Mutational analysis of a minibinder against a periplasmic heavy metal sensor

The starting design is a 64-residue minibinder whose two helices lie across a largely helical surface of its target, a periplasmic heavy metal sensor from candidate division TA06 bacterium DG_78. The structures and every effect on binding described here come from computation rather than experiment.

Target sequence: MTEKKEYGKGGKTMKTIVLLVLMSMAFSQSFDESDPREIIEQVKIYQITKKLGLTSEQAMQFFPKLNELREIDKDFRQKKLDALHELRNLMNSGASDKEMQKVIDEYEEAWYKKNEDQRKKFHEMRNILTPVQQGKYLIFLDEFEAEIRALIQEIKKQR

Starting design: MSFFFDFDDLIDELIDAVEEEVEESEKDSDSSSDDDDDDEAALIVFLLIPYIIRIFNRLDNRPF

Folding the sequences together gives this model.
């Protein structure tokens, strides 16, 4: 008989930190519109700042560029949705192979442009960081993704 | 080049997984005329907090 689960629901050891965060939000009185995504974004910003040891000047330059990097992805996601919508319309109307190919070619070009723009933006972000900070950033990206994926697997009620 | 901030999709997937768990546990009929969006958002945030703390702790403890 194993006595204890590794992580019971009573693992609320961080309740004090959560309460401090909530008190900070109550001070600003803006958490009525709590957005789970915004909370995760705040955690990301904090972790990047801490892990890399960003100075205030670095943070002021780095995070706006990080936002631009996200906007590049968001813009491509919109173009992807538009392309898929058009492809579905063309299929429903019996469009020619040539009409289909044009939409697919435009989608592929948008994908290459997204990757090129992301590469350029990342290079600009590197210029703000020391080489050691750049390495820490790449490691952080890998670790953050791994943690999110692990949580998703756990939540899918089987794990 | 890394694809860096496809995290929005991953974060959306995490939030969606939590939302599905909330909807299954509530199992209320489609009270569509109600405006309990704020209640669900607050519940989702509270359910996310332990996971956020776990991410925070694991990333804090990782060396480089």

Phe7, Leu10, Ile11, Leu14 and Ile15 of the binder's first helix cover a hydrophobic patch that includes target Ile40, Phe144, Ile148 and Ile152. The second helix runs from target Pro36 past Val43 to Glu147, and salt bridges line the edges. Each trial mutates the parent sequence, meaning the best design so far, and is compared with it.

Trial 1 changes Ile52 to Phe and Asn57 to Ser. Ile52 rests on target Ile39 and Val43, while Asn57 grazes target Met14. The pair is predicted to be tolerated, with no gain, and the parent stays. Phe52 trades Ile39 for Ile40 and Ser57 has no lasting partner, so the site appears to have room for a ring.

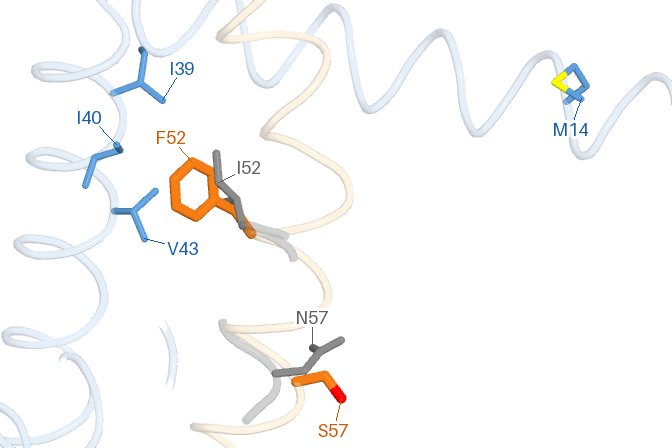
Ile52 to Phe and Asn57 to Ser near target Met14, Ile39, Ile40 and Val43, with old side chains gray, new ones orange and target residues blue. Throughout, dashed lines are the polar contacts of just the one model drawn; the discussion ignores those that don't recur across predictions.

Trial 2 combines Tyr51 to Leu, Arg62 to Tyr and Phe64 to Tyr. Tyr51 lies on target Leu151 and Ile155, Arg62 forms salt bridges with target Glu143 and Glu147, and Phe64 meets target Lys51, Lys136 and Ile139. The predicted effect is neutral, and none is kept. Leu51 holds the same partners, Tyr64 retains only Lys136, and Tyr62 hydrogen bonds to Glu147, perhaps offsetting the lost charge pairing.

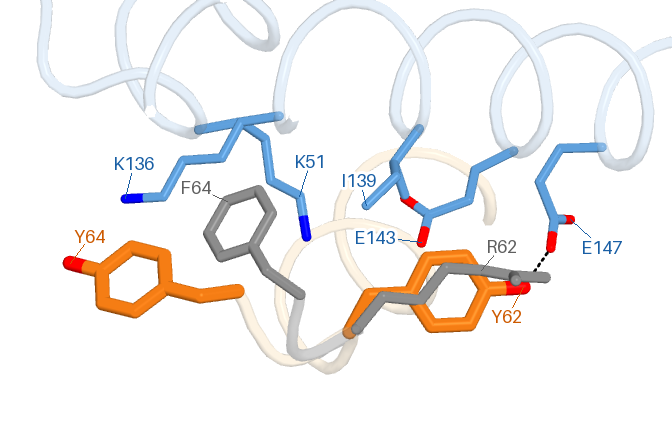
Arg62 to Tyr and Phe64 to Tyr, with target Lys51, Lys136, Ile139, Glu143 and Glu147.

In trial 3, Ser25 to Glu, away from the interface, accompanies Tyr51 to Phe, over target Leu151 and Ile155. Predicted binding hardly moves, leaving the parent in place. Glu25 finds no partner, and Phe51 preserves both hydrophobic contacts without the hydroxyl.

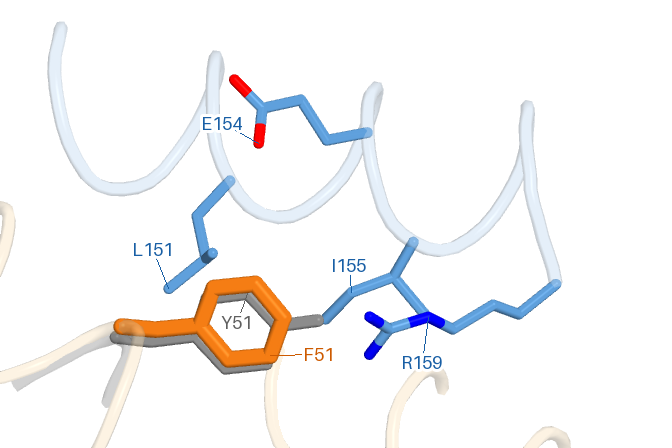
Tyr51 to Phe beside target Leu151, Glu154, Ile155 and Arg159.

Trial 4 makes one mutation, Ile52 to Leu, at the position touching target Ile39 and Val43. This design is expected to be a stronger binder and becomes the parent. Leu52 contacts Ile40 and Val43. Phe reached the same residues without benefit, so the gain probably reflects leucine's shape or its greater preference for helices.

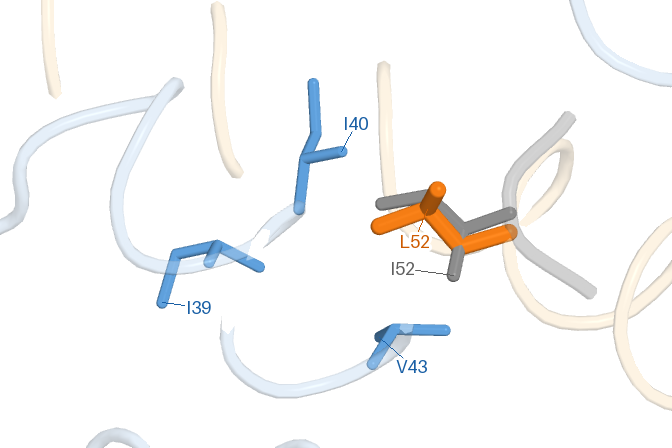
Ile52 to Leu against target Ile39, Ile40 and Val43.

Trial 5 pairs Asp38 to Lys with Tyr51 to Phe. Asp38 brushes target Asp32, and Tyr51 covers target Leu151 and Ile155. The predicted effect is negative, and both are dropped. Lys38 settles against Asp32, while Phe51 shifts to target Phe144, Ile148 and Leu151. Binder Leu59 loses target Glu143, Phe144 and Glu147, suggesting that the second helix sits less well.

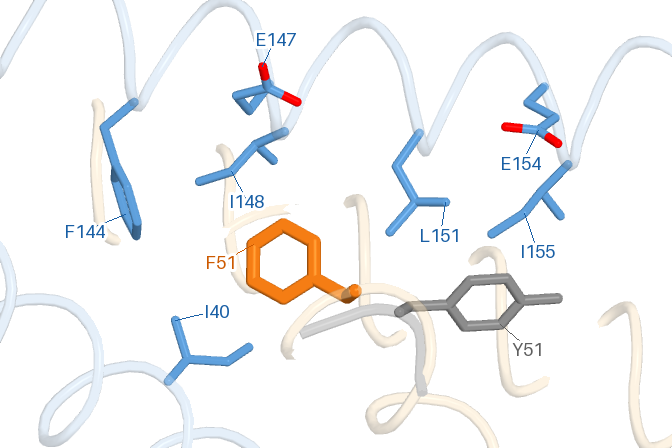
Tyr51 to Phe among target Phe144, Ile148, Leu151 and Ile155.

Trial 6 introduces Ser25 to Glu and Pro50 to Gln, neither at a position in regular contact with the target. The combination is predicted to be advantageous and is carried forward. The new residues also make no contact, but binder Ile55 gains target Ile148 and binder Phe56 gains target Val43, while binder Ile44 leaves target Pro36. Proline interrupts helical hydrogen bonding, so its removal may help the second helix settle, although neither mutation is tested alone.

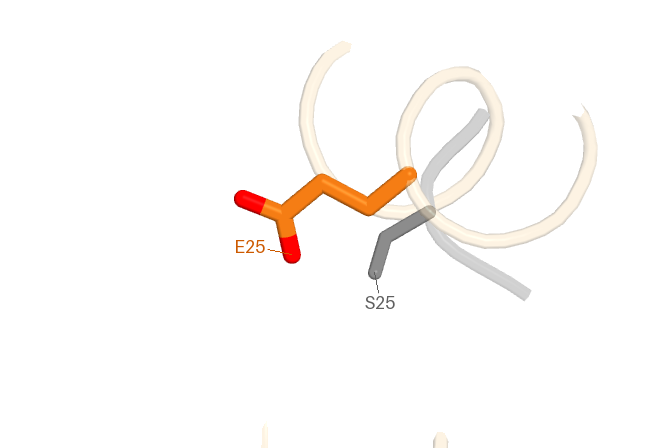
Ser25 to Glu, with no target residue close enough to be drawn.

Trial 7 tests Phe3 to Glu, Asp38 to Lys and Ala41 to Ser. Phe3 has no steady partner, whereas Asp38 and Ala41 both lie by target Asp32. Expected binding is unchanged, as is the parent. Glu3 stays free, Lys38 contacts Asp32 and Ser41 only skims it. Relieving the like-charge pairing there seems to offer little.

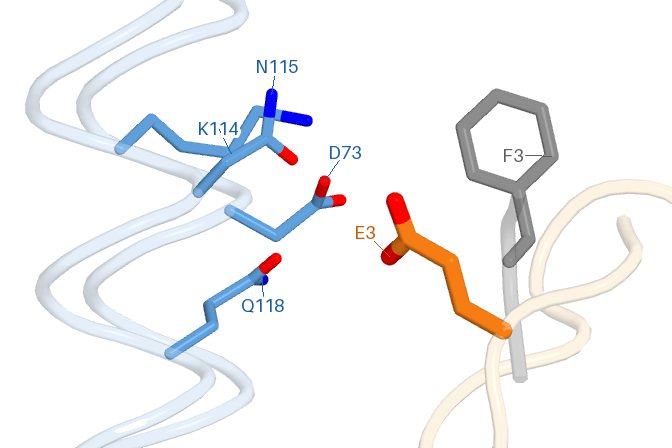
Phe3 to Glu, with target Asp73, Lys114, Asn115 and Gln118.

Trial 8 brings together Ser31 to Ile in a loop clear of the target, Tyr51 to Phe over target Leu151 and Ile155, and Ile55 to Leu against target Phe144, Glu147 and Ile148. The result is expected to be a weaker binder and is set aside. Ile31 touches nothing, Phe51 keeps only Ile155, and Leu55 exchanges Phe144 for Leu151. Binder Leu10 and Val45 also lose hydrophobic contacts, so looser packing may be responsible.

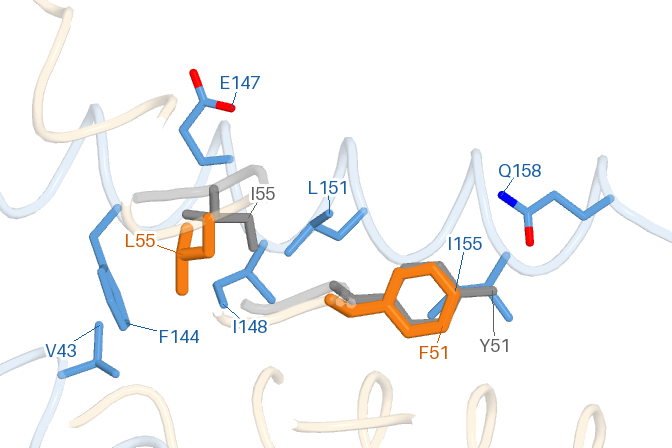
Ile55 to Leu and Tyr51 to Phe near target Phe144, Glu147, Ile148, Leu151 and Ile155.

Trial 9 joins Asp6 to Ser with Tyr51 to Phe. Asp6 sits against the like-charged target Asp73, and Tyr51 against target Leu151 and Ile155. These mutations are predicted to be damaging and are not kept. Ser6 scarcely reaches Asp73, and Phe51 retains its partners, but binder Asp8 loses its salt bridge to target Arg37 and binder Ile15 leaves target Ile40. Phe51 recurs in designs predicted to be weaker, yet it is never isolated and appeared harmless in trial 3.

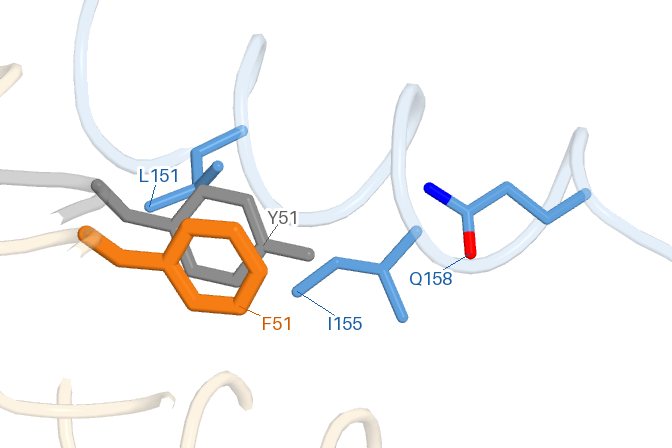
Tyr51 to Phe with target Leu151, Ile155 and Gln158.

Trial 10 comprises Leu48 to Ala, Phe56 to His and Arg58 to Glu. Leu48 covers target Pro36 and Ile40, Phe56 meets target Val43, Tyr46 and Gln47, and Arg58 pairs with target Glu147. The predicted effect is strongly negative, so the parent stands. Ala48 no longer reaches the target, His56 hydrogen bonds to Gln47 but loses Val43, and Glu58 places a negative charge beside Glu147. Lost hydrophobic burial and charge repulsion could both contribute.

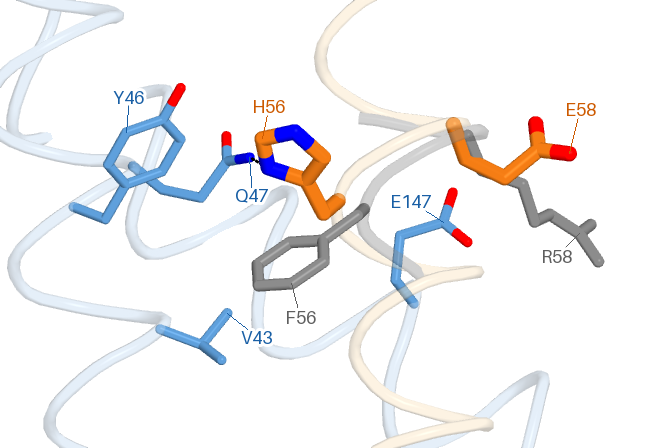
Phe56 to His and Arg58 to Glu, with target Val43, Tyr46, Gln47 and Glu147.

Trial 11 applies Leu48 to Ile, Tyr51 to Ile and Arg62 to Tyr. Leu48 rests on target Pro36 and Ile40, Tyr51 on target Leu151 and Ile155, and Arg62 bonds to target Glu147 and, through a backbone hydrogen bond, target Lys51. The design is expected to be a much weaker binder and is discarded. Ile48 swaps Ile40 for Ile39, Ile51 loses Ile155, and Tyr62 touches only target Glu143. Since Tyr62 was tolerated in trial 2, the isoleucines are the likelier cause, as branching near the backbone may fit this helix face poorly.

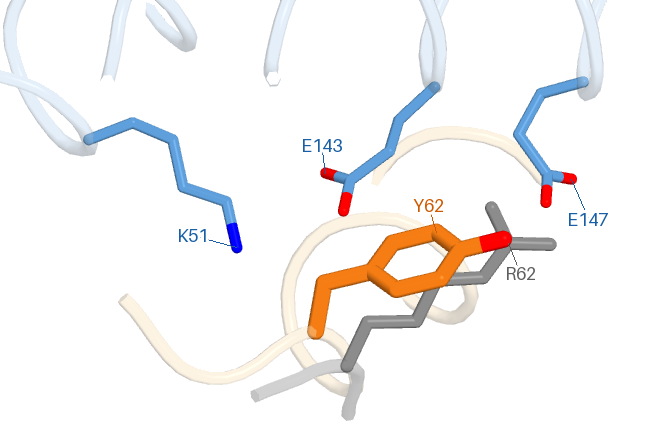
Arg62 to Tyr beside target Lys51, Glu143 and Glu147.

In trial 12, Ala42 to Gly alters a residue touching target Phe31, and Arg62 to His alters the partner of target Glu147 and Lys51. Both are predicted to be tolerated, without displacing the parent. Gly42 nearly loses Phe31, and His62 keeps only the backbone hydrogen bond to Lys51. The salt bridge from position 62 thus looks dispensable.

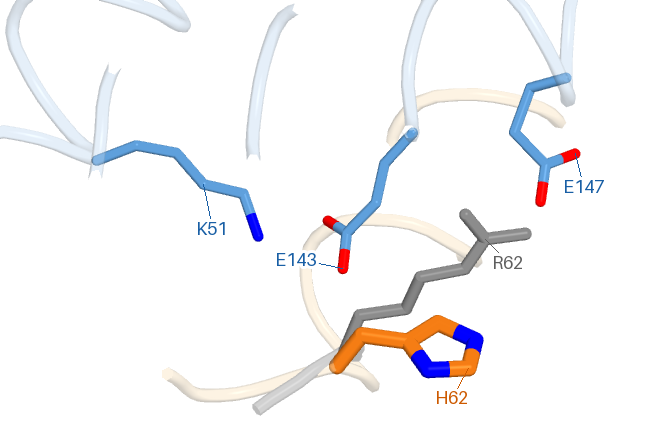
Arg62 to His near target Lys51, Glu143 and Glu147.

Trial 13 changes Ile49 to Leu and Arg58 to Asn, residues that respectively contact target Phe31 and form a salt bridge with target Glu147. The predicted effect is negligible, and neither is retained. Leu49 moves to target Val21, and Asn58 hydrogen bonds to Glu147, suggesting that a neutral donor can stand in for the positive charge.

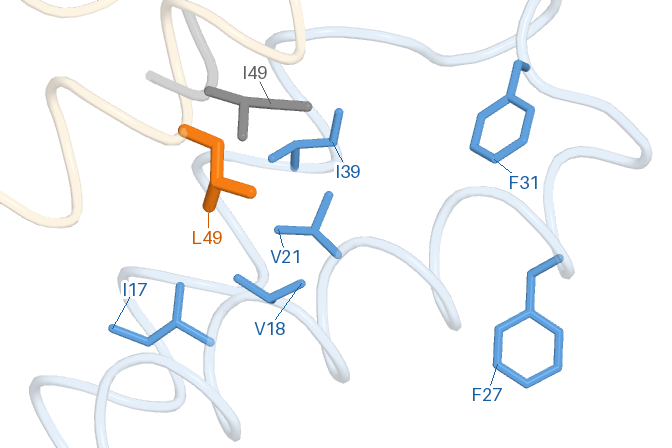
Ile49 to Leu among target Val18, Val21, Phe27, Phe31 and Ile39.

Trial 14 combines Phe46 to Glu, which lies off the interface, with Ile55 to Leu, against target Phe144, Glu147 and Ile148. The predicted effect is positive, making this the new parent. Glu46 remains free, and Leu55 keeps the same partners, including the Phe144 it lost in trial 8. Binder Tyr51 gains a hydrogen bond to target Gln158, and binder Arg58 moves its salt bridge from target Glu147 to Glu154. A more polar outer face or a better-seated helix could explain the gain, but the two mutations cannot be separated.

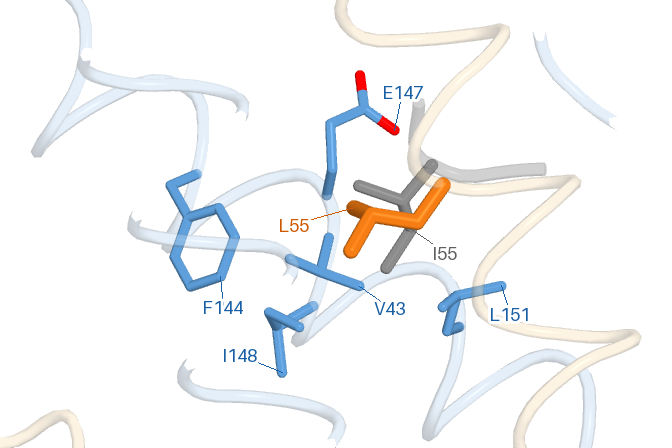
Ile55 to Leu with target Val43, Phe144, Glu147, Ile148 and Leu151.

Trial 15 makes Glu21 to Leu, Phe56 to Met and Phe64 to Gln. Glu21 only skims target Ile155 and Gln158, Phe56 meets target Thr16, Tyr46 and Gln47, and Phe64 lies on target Lys51, Lys136 and Ile139. The set is predicted to be advantageous and is adopted. Leu21 fits against Ile155 and Gln158, and Met56 reaches target Val18 and Val43 while keeping Tyr46 and Gln47. Gln64 leaves the target, and binder Tyr51 loses its hydrogen bond. The added hydrophobic packing plausibly outweighs these losses.

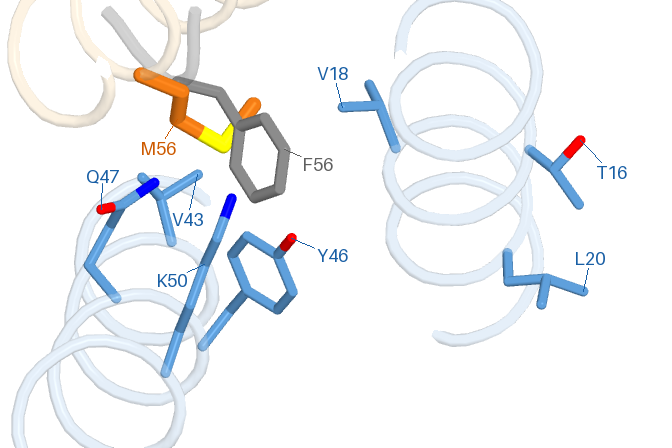
Phe56 to Met among target Thr16, Val18, Val43, Tyr46 and Gln47.

Trial 16 tests Asp39 to Gln, which has no target partner, and Asp60 to Asn, which forms a salt bridge with target Lys50. No real change in binding is predicted, and the parent remains. Gln39 stays free, while Asn60 hydrogen bonds to Lys50, apparently an adequate substitute.

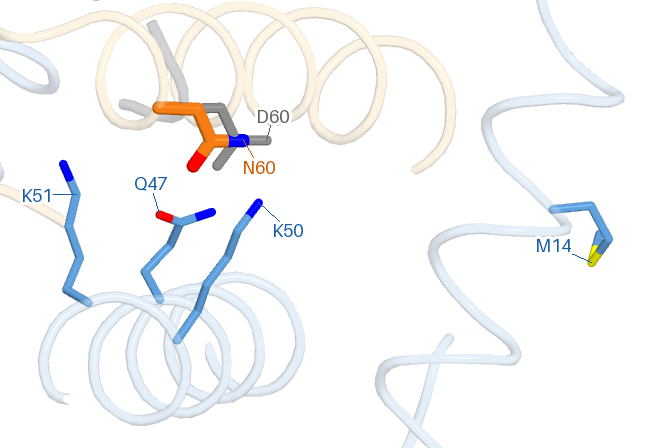
Asp60 to Asn near target Gln47, Lys50 and Lys51.

Trial 17 pairs Glu13 to Leu with Asp39 to Gln. Glu13 touches target Ile152 and pairs with target Lys156, while Asp39 is clear of the target. The predicted effect is neutral, so neither is kept. Leu13 gives up the salt bridge and only grazes Ile152, and Gln39 adds no contact.

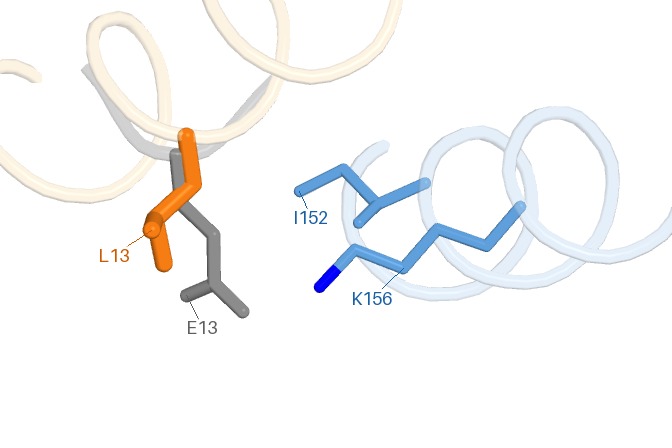
Glu13 to Leu with target Ile152 and Lys156.

Trial 18 isolates Glu13 to Leu, again beside target Ile152 and Lys156. The mutation is predicted to be tolerated but is not adopted. Leu13 hardly reaches Ile152, and binder Asp9 regains a salt bridge with target Arg77. Position 13 is probably too peripheral for a hydrophobic side chain to pay off.

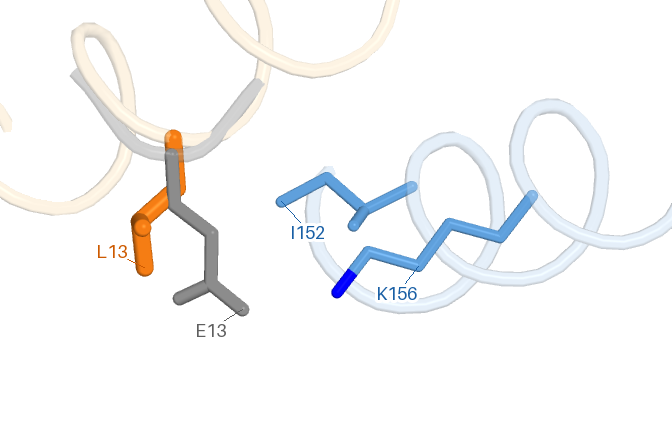
Glu13 to Leu as a single mutation, next to target Ile152 and Lys156.

Trial 19 combines Asp38 to Lys, near target Asp32, with Leu43 to Ile, away from the interface. The design is expected to bind about as well as the parent, which stays. Neither new residue holds a contact, so reversing the charge again appears to achieve little.

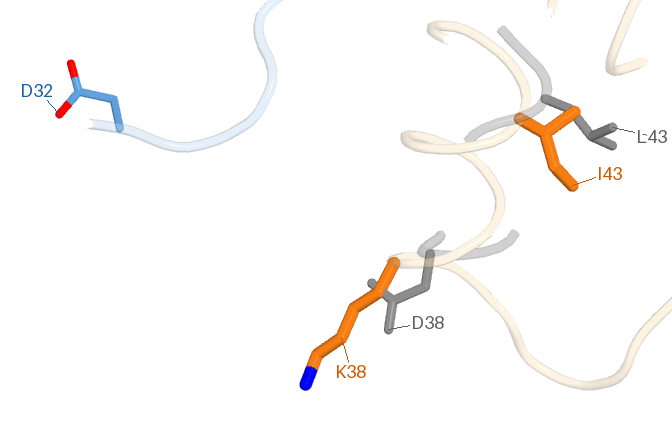
Asp38 to Lys and Leu43 to Ile, with target Asp32.

The best design is the one from trial 15. It carries Glu21 to Leu, Ser25 to Glu, Phe46 to Glu, Pro50 to Gln, Ile52 to Leu, Ile55 to Leu, Phe56 to Met and Phe64 to Gln. It is expected to be a much stronger binder than the starting design, and its interface is modelled with confidence.

Final design: MSFFFDFDDLIDELIDAVEELVEEEEKDSDSSSDDDDDDEAALIVELLIQYLIRLMNRLDNRPQ

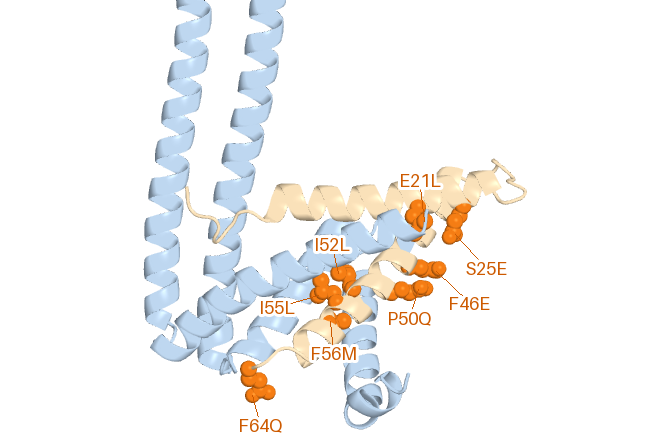
The final complex, with the target pale blue, the binder pale orange and side chains that differ from the start as orange spheres.

The predictions favor a continuous hydrophobic face across both binder helices. Phe7, Leu10, Ile11, Leu14 and Ile15 occupy the first helix's contact surface throughout, though they are untested by mutation. On the second helix, leucine is favored at 48 and 52 over target Pro36, Ile40 and Val43, with the clearest evidence at 52. Tyr51 suits target Leu151 and Ile155, and Leu59 lies over target Phe144. Leu21, Leu55 and the flexible Met56 extend or maintain this face, though each arrived with other mutations.

Around that face, the predictions accept hydrogen-bond donors in place of salt bridges at binder positions 58, 60 and 62, and favor a second helix with polar outward positions and no proline at 50. Changes to avoid, all inferred from combined mutations, are Ala or Ile at 48, Ile and probably Phe at 51, and the loss of hydrophobic contact at 56 together with an acidic residue at 58, beside target Glu147.